# Side-chain replacements in a nanobody against kinesin light chain

The target was kinesin light chain from Rotaria, possibly a single domain of it: MGDYSKALEFYEKSLKIKENALPSNHPSLANSYNNIGAVYNYMGDYSKALEFYEKSHKIYEKALPPNHPHLATSYNNIGQVYNNMGDYSKALEFYEKALSIWQKSLPPSHPHIQSVRNAIDNVRKKM

The starting nanobody had this sequence: QVQLVESGGGLVQPGRSLRLSCAASGYIFSFIDMAWYRQAPGKQRELVASIESDGSTEYADSVKGRFTISRDNGKNTVYLQMNSLKPEDTAVYYCNVGYKLYWGQGTQVTVSS

Structure prediction before any mutation:
């Protein structure tokens, strides 16, 4: 199926190019950090996943309006990592932040809203 | 788990158009690179078009000006609009997420008179 090592190699090379060309708070860096975080999450390296997702989120917080749907996406991604780590209190906190933003910015039937509601329900069962 | 579902393939005459869709479930793809690849019989799978999370795109030379990749931030979906189809576009088209990490099952596009 996928080769996580090759995906990381690609994204890390892209990140190095962007870091040399862009200021440290540039949104294009946040995209790179998010992609790297996603690969680590699917590999099961949750410590690294959080490191990169949090770098991504900090840039987006400064660059985007408070209720921008991409902020909700970022919160949801962090919640997924905490859920995978078994920190259900933190997972719930971040999922609920994502849901709050998406309810304000997306149609009620949107798949993201349904997905995060399911994630919240599942986390609550584990608590 | 990531699940990718392609749709929109079919049999069409040369010069016609098709629009492929790929719906992603199980995670938020707006922060992950997405791409369409294709594989003709007896050939290796090749990149057709890619789109980064910031919306920047890249196209294979053979499809530039005819195909357009786009993503819908509101629907967690990536599209490939294929105009002016030619017989050499005949292939199975695969949705891809995460630079070759996750693949859909593929949808057949056949361009034949």
């Amino acid at each position: 199926m996928g080769d996580y090592s090759k995906a990381l190699e690609f994204y890390e090379k892209s990140l190095k190019i962007k870091e040399n060309a862009l200021p440290s708070n540039h949104p294009s860096l946040a995209n790179s950090y998010n992609n790297i975080g996603a690969v680590y999450n699917y590999m099961g390296d949750y410590s690294k996943a959080l490191e990169f997702y949090e770098k991504s989120h900090k840039i987006y917080e400064k660059a985007l309006p408070p209720n921008h749907p991409h902020l909700a996406t970022s919160y949801n991604n962090i919640g997924q990592v905490y859920n995978n780590m078994g920190d259900y209190s933190k997972a719930l906190e971040f999922y609920e932040k994502a849901l709050s933003i998406w309810q304000k910015s997306l149609p009620p039937s949107h798949p993201h809203i349904q997905s995060v509601r399911n994630a919240i329900d599942n986390v609550r069962k584990k608590m | 788990q990531v699940q990718l579902v392609e749709s929109g393939g079919g049999l069409v005459q040369p010069g016609r158009s098709l629009r492929l869709s790929c719906a992603a479930s199980g995670y938020i793809f707006s922060f992950i690179d997405m791409a369409w690849y294709r594989q003709a019989p007896g050939k290796q799978r090749e990149l057709v078009a890619s789109i980064e999370s910031d919306g920047s795109t890249e196209y294979a030379d053979s499809v530039k000006g005819r195909f357009t990749i786009s993503r819908d931030n509101g629907k967690n979906t990536v599209y490939l609009q294929m105009n002016s189809l030619k017989p050499e576009d005949t292939a199975v088209y695969y949705c891809n997420v995460g630079y070759k990490l996750y693949w859909g099952q593929g949808t057949q596009v056949t361009v034949s008179s």

The site was a largely helical face of the target. The binder's CDR1 lay against Asn34, Asn35, Tyr60, His70 and Thr73, its CDR2 reached Asn31, and its CDR3 met Tyr4, Phe10 and Tyr42. Residues are numbered sequentially along each chain, not by an antibody scheme.

All structures and binding effects described here come from prediction rather than measurement. Each variant was built on, and compared with, the best design so far, called the working design.

## CDR1 and CDR3 along the helices

The first variant had leucine in place of the binder's Phe31, leucine in place of Gly98 and phenylalanine in place of Tyr102. Phe31 had rested against the target's Asn34, Tyr60, His70 and Thr73, Gly98 had grazed Ala7 and Tyr11, and Tyr102 had lain against Tyr42 and hydrogen-bonded to Tyr4. The combination was expected to hurt greatly. No reliable binding arrangement emerged. Losing the broad ring at position 31 was a plausible cause, though it was not tested alone.

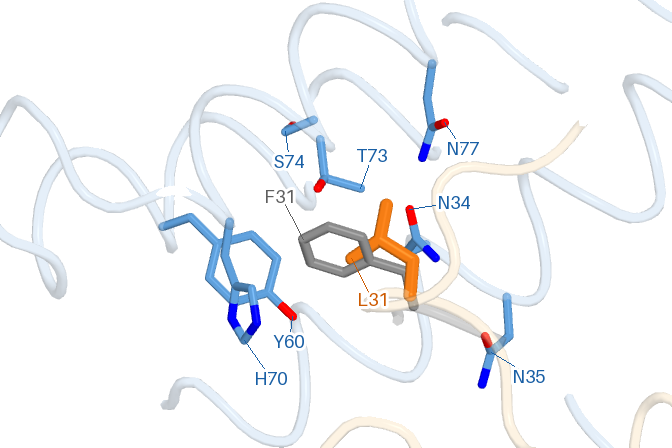
Leucine (orange) in place of Phe31 (gray), laid onto the earlier pose, with target residues including Tyr60 and His70 in blue. Here and below, any dashes link polar atoms that lie close in one sampled model; some don't hold up in repeat predictions, and the text doesn't count them.

Next came threonine in place of Ile28, asparagine in place of Phe29 and, again, leucine in place of Gly98. Ile28 had only brushed the target's Asn76 and Asn77, and Phe29 had no steady partner. This set was expected to help, and it became the working design. Thr28 hydrogen-bonded to Asn76, Asn29 bonded to Asn34 and lay against Asn77, and Leu98 nestled among Tyr11, Asn35, Ala38, Val39 and Tyr42. The binder's Ile32 and Leu101 lost some packing. Polar groups probably suited the asparagine-rich surface while leucine filled vacant space, but their contributions could not be separated.

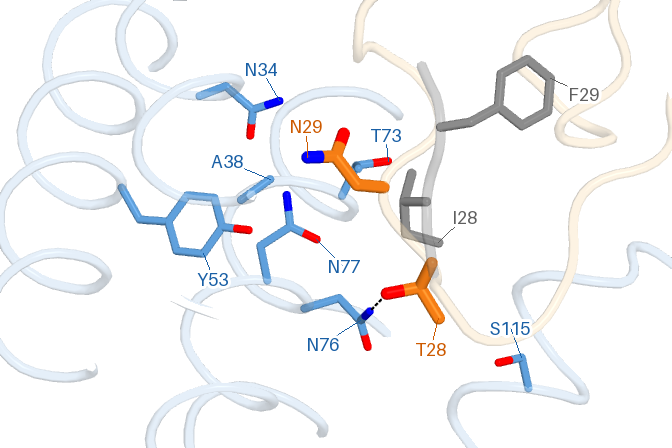
Threonine in place of Ile28 and asparagine in place of Phe29, with the target's Asn34, Asn76 and Asn77.

A single replacement followed, leucine in place of Ile32, which had been skimming the target's Asn34, Asn35 and Ala38. It was expected to hurt badly and was set aside. The complex could not be modelled with confidence, a result those faint contacts did not explain.

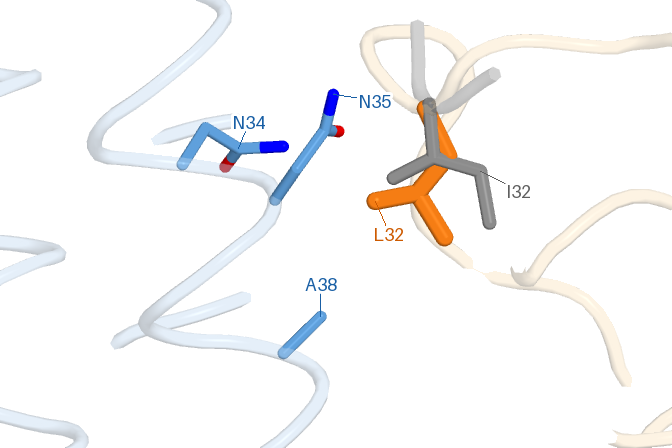
Leucine in place of Ile32, with the target's Asn34, Asn35 and Ala38.

## CDR2 and the aromatic patch facing CDR3

Glutamate in place of Asp54 was paired with phenylalanine in place of Tyr102. Asp54 had made marginal contact with the target's Ser28 and Asn31, and Tyr102 by now leaned only on Tyr42. The pair was expected to help, so both entered the working design. Phe102 kept the Tyr42 contact, Glu54 had no steady partner in this model, and the binder's Leu101 shifted from the target's Asp3 to Gly2. The contacts offered no clear reason for the gain.

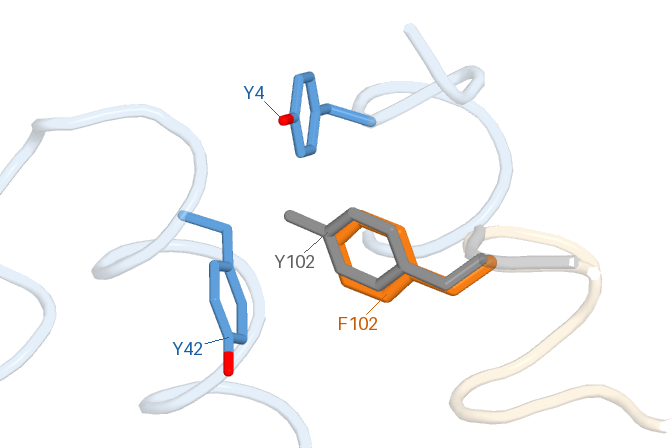
Phenylalanine in place of Tyr102, with the target's Tyr4 and Tyr42.

Another variant carried phenylalanine in place of Tyr99 and tyrosine in place of Phe102. Tyr99 had lain against the target's Phe10 and Tyr11, with a backbone hydrogen bond to Tyr11, and Phe102 against Tyr42. Moving the hydroxyl in this way was expected to hurt. Yet Phe99 kept those contacts, Tyr102 added a hydrogen bond to Tyr4, and Leu101 regained Asp3. Extra contacts evidently did not guarantee a better prediction.

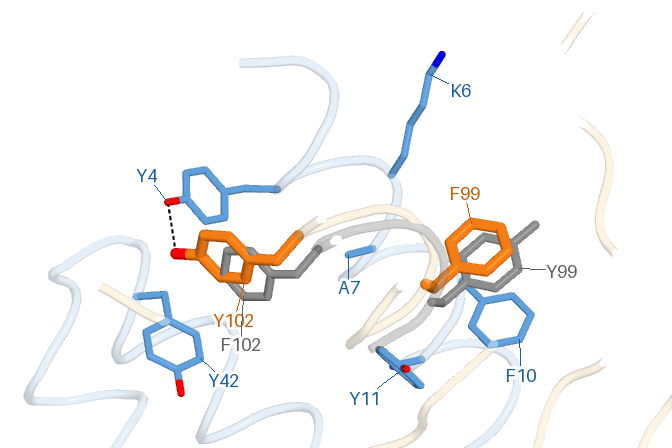
Phenylalanine in place of Tyr99 and tyrosine in place of Phe102, with the target's Tyr4, Phe10, Tyr11 and Tyr42.

Serine in place of Thr28 came with glutamine in place of Glu52. Thr28 had hydrogen-bonded to the target's Asn76 and Gln80, and Glu52 had formed a salt bridge with Lys18. Together they were expected to hurt severely. No dependable pose was found. Serine keeps a hydroxyl, whereas glutamine gives up the charge, so the salt bridge was the likelier, though unproven, loss.

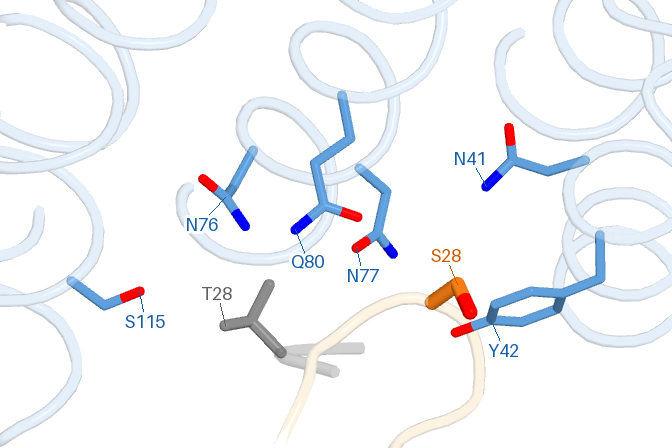
Serine in place of Thr28, laid onto the earlier pose, with the target's Asn76, Asn77 and Gln80.

Tryptophan in place of Leu98 enlarged the side chain seated among the target's Tyr11, Asn35, Ala38, Val39 and Tyr42. This was expected to hurt. Trp98 gained a hydrogen bond to Asn35 but lost Val39. Elsewhere in the binder, Ser30 bonded to Thr73, while Asp33 lost its packing against Tyr11 and its backbone bond to Asn35, and Glu52 lost its salt bridge. The bulky ring probably nudged the binder away from these partners.

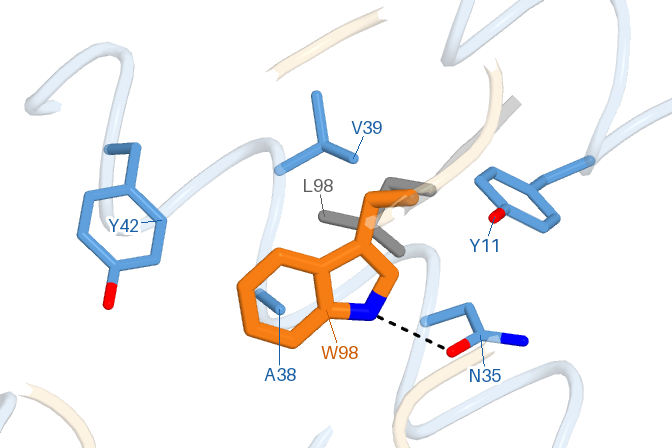
Tryptophan in place of Leu98, with the target's Tyr11, Asn35, Ala38, Val39 and Tyr42.

## Around the target's Tyr60, Tyr42 and Asn34

One variant combined threonine in place of Phe31, leucine in place of Ser53 and glutamine in place of Phe102. The original rings had covered the target's Tyr60 region and Tyr42, respectively, and Ser53 had hydrogen-bonded to Asn31. The trio was expected to hurt heavily. Its placement on the target was uncertain, and losing either ring or the serine hydroxyl could have been responsible.

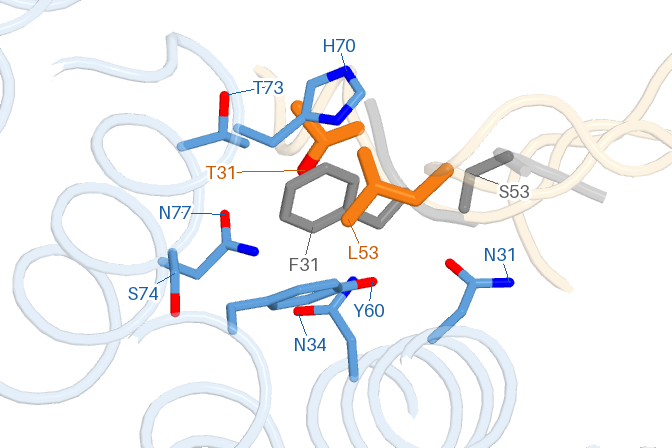
Threonine in place of Phe31 and leucine in place of Ser53, with the target's Asn31, Tyr60 and His70.

Tyrosine in place of Phe102, the neighbor of the target's Tyr42, was then tried alone. It was expected to hurt a great deal. No trustworthy pose remained. This supported phenylalanine here, but the contacts did not explain the size of the loss, since earlier designs had docked with Tyr102.

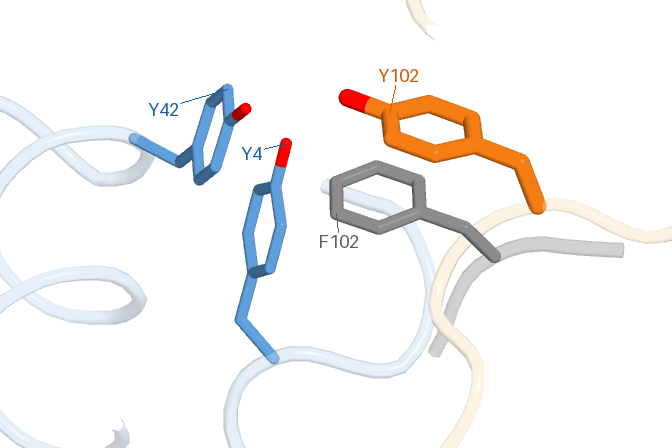
Tyrosine in place of Phe102, with the target's Tyr4 and Tyr42.

Glycine in place of Ser30 accompanied aspartate in place of Phe31. Ser30 had just reached the target's Thr73, while Phe31 spanned Asn34, Tyr60, His70 and Thr73. These replacements were expected to hurt sharply. The binder found no convincing position, perhaps because a small charged group could not stand in for the ring, or because glycine loosened the loop.

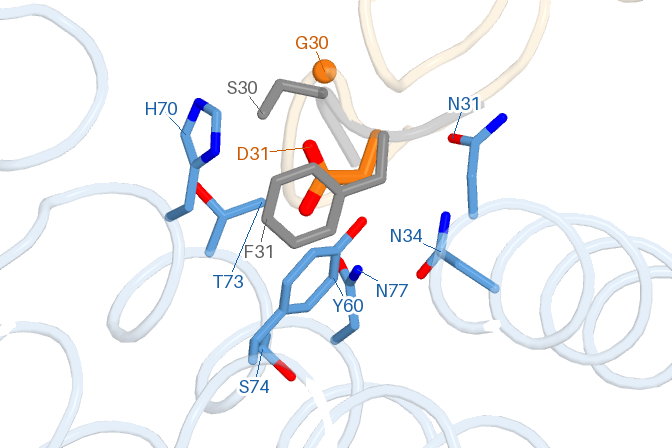
Glycine in place of Ser30 and aspartate in place of Phe31, laid onto the earlier pose, with the target's Tyr60, His70 and Thr73.

Leucine in place of Ile32 returned, now alongside Glu54 and Phe102. Ile32 had still only grazed the target's Asn34, Asn35 and Ala38. This time the replacement was expected to help greatly, and it joined the working design. Leu32 touched the same residues just as lightly, while Leu101 gained Asp3 and lost Gly2 and Val39. Direct contacts did not explain the reversal. The effect may have depended on the rest of the binder, or reflected variability in the predictions.

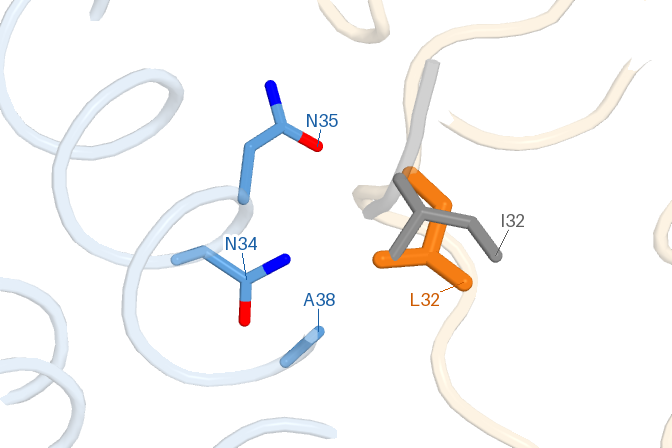
Leucine in place of Ile32, beside the target's Asn34, Asn35 and Ala38.

## The flanks of CDR1, CDR2 and CDR3

Aspartate in place of Tyr27, valine in place of Asn29 and tyrosine in place of Phe102 were introduced together. Tyr27 had brushed the target's Tyr42, Phe102 had rested on it, and Asn29 had hydrogen-bonded to Asn34 and Asn77. The variant was expected to hurt markedly. Its docking was unresolved. Valine cannot make asparagine's side-chain bonds, but Tyr102 had already fared poorly alone, so the cause was ambiguous.

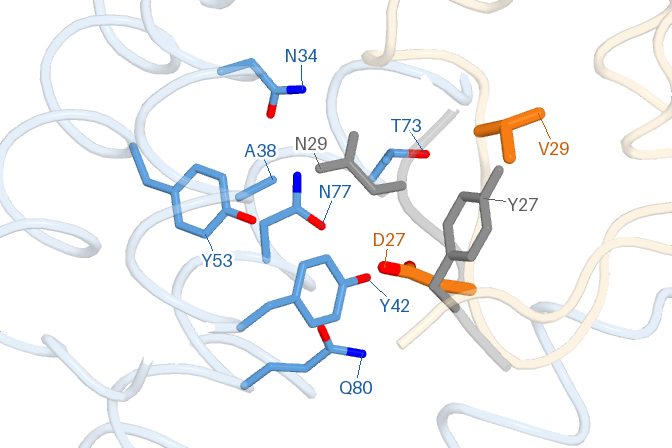
Aspartate in place of Tyr27 and valine in place of Asn29, laid onto the earlier pose, with the target's Asn34, Tyr42 and Asn77.

The next variant had tyrosine in place of Phe31, arginine in place of Leu98 and glutamate in place of Leu101. Phe31 had filled its usual site, now including the target's Ser74, Leu98 had sat by Tyr11, Asn35, Val39 and Tyr42, and Leu101 had met Asp3 and Tyr4. The changes were expected to hurt substantially. No credible complex formed in the model. Arginine may have been ill-suited to a largely nonpolar hollow, and glutamate may have been repelled by Asp3.

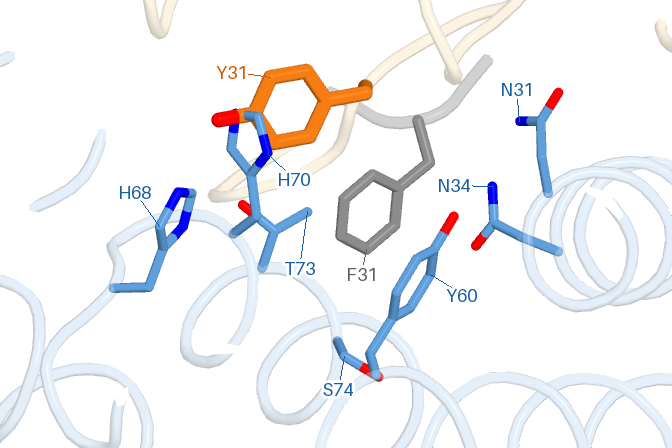
Tyrosine in place of Phe31, laid onto the earlier pose, with the target's Tyr60, His70, Thr73 and Ser74.

Arginine in place of Tyr99 altered the residue lying against the target's Phe10 and Tyr11. On its own, it was expected to hurt. Arg99 retained both contacts and the backbone bond to Tyr11, which suggested that a flexible, charged chain matched these rings less well than tyrosine did.

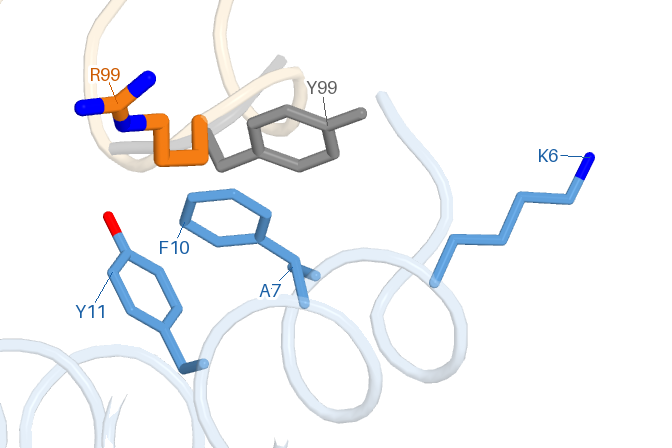
Arginine in place of Tyr99, with the target's Phe10 and Tyr11.

Threonine in place of Phe31 was also tried with glycine in place of Glu52 and phenylalanine in place of Tyr99. The original residues had engaged the target's Tyr60 region, Lys18, and Phe10 and Tyr11, respectively. This combination was expected to hurt considerably. The pose was unreliable, plausibly because a broad ring and a salt bridge disappeared at once.

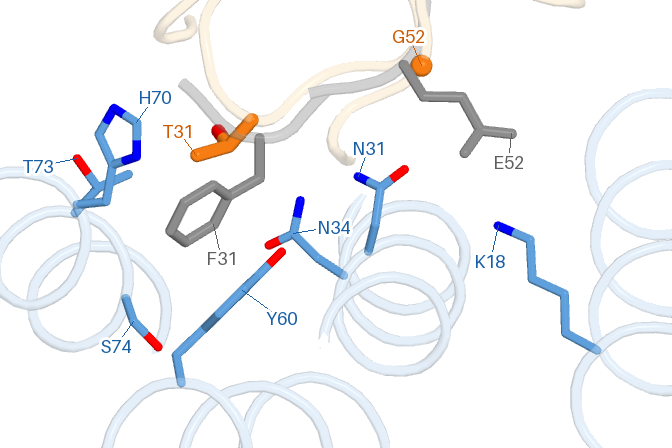
Threonine in place of Phe31 and glycine in place of Glu52, laid onto the earlier pose, with the target's Lys18, Tyr60 and His70.

Lysine in place of Tyr27 was combined with glycine in place of Glu54. Tyr27 had lightly touched the target's Tyr42, and Glu54 had by now settled against Ser28 with a hydrogen bond. The pair was expected to hurt greatly. No firm pose emerged. Glycine could not supply glutamate's side-chain contact, although the lysine might equally have been at fault.

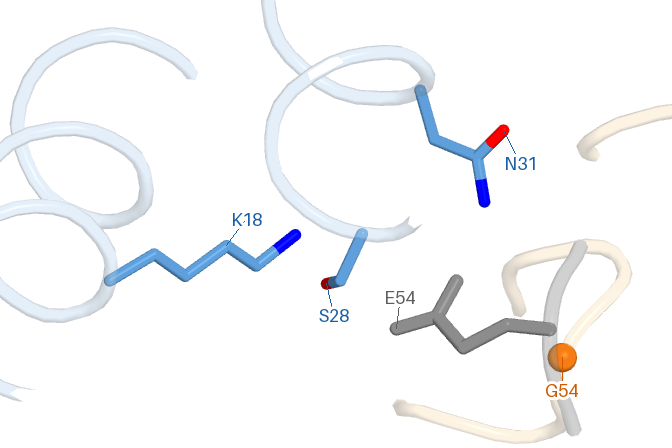
Glycine in place of Glu54, with the target's Lys18, Ser28 and Asn31.

## What the target wants from a binder

The best design overall carried Thr28, Asn29, Leu32, Glu54, Leu98 and Phe102. It was predicted to be far better than the start, with a confidently modelled interface.

Its sequence was: QVQLVESGGGLVQPGRSLRLSCAASGYTNSFLDMAWYRQAPGKQRELVASIESEGSTEYADSVKGRFTISRDNGKNTVYLQMNSLKPEDTAVYYCNVLYKLFWGQGTQVTVSS

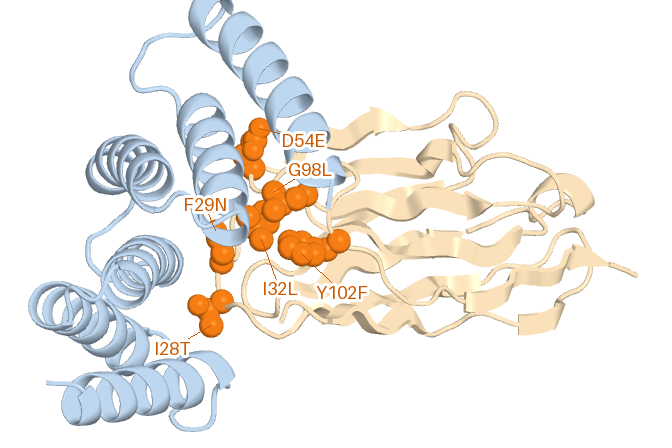
The final complex, with the target pale blue, the binder pale orange and side chains that differ from the start as orange spheres.

The predictions favored hydrogen-bonding side chains opposite the target's polar surface: binder Thr28 at Asn76, Asn29 at Asn34 and Asn77, Asp33 at Tyr11 and Asn35, Ser53 at Asn31 and Glu54 at Ser28. Glu52 supplied a negative charge for Lys18.

Opposite the target's rings, they favored aromatic or aliphatic side chains: binder Phe31 at Tyr60 and His70, Leu98 between Tyr11 and Tyr42, Tyr99 at Phe10 and Tyr11, Leu101 at Tyr4 and Phe102 at Tyr42. Leucine was preferred at position 32 only once Glu54 and Phe102 were present.

Single replacements argued against tryptophan at 98, arginine at 99 and tyrosine at 102. Every variant that replaced Phe31 or Glu52 also fared far worse in the predictions, though always in combination with other changes.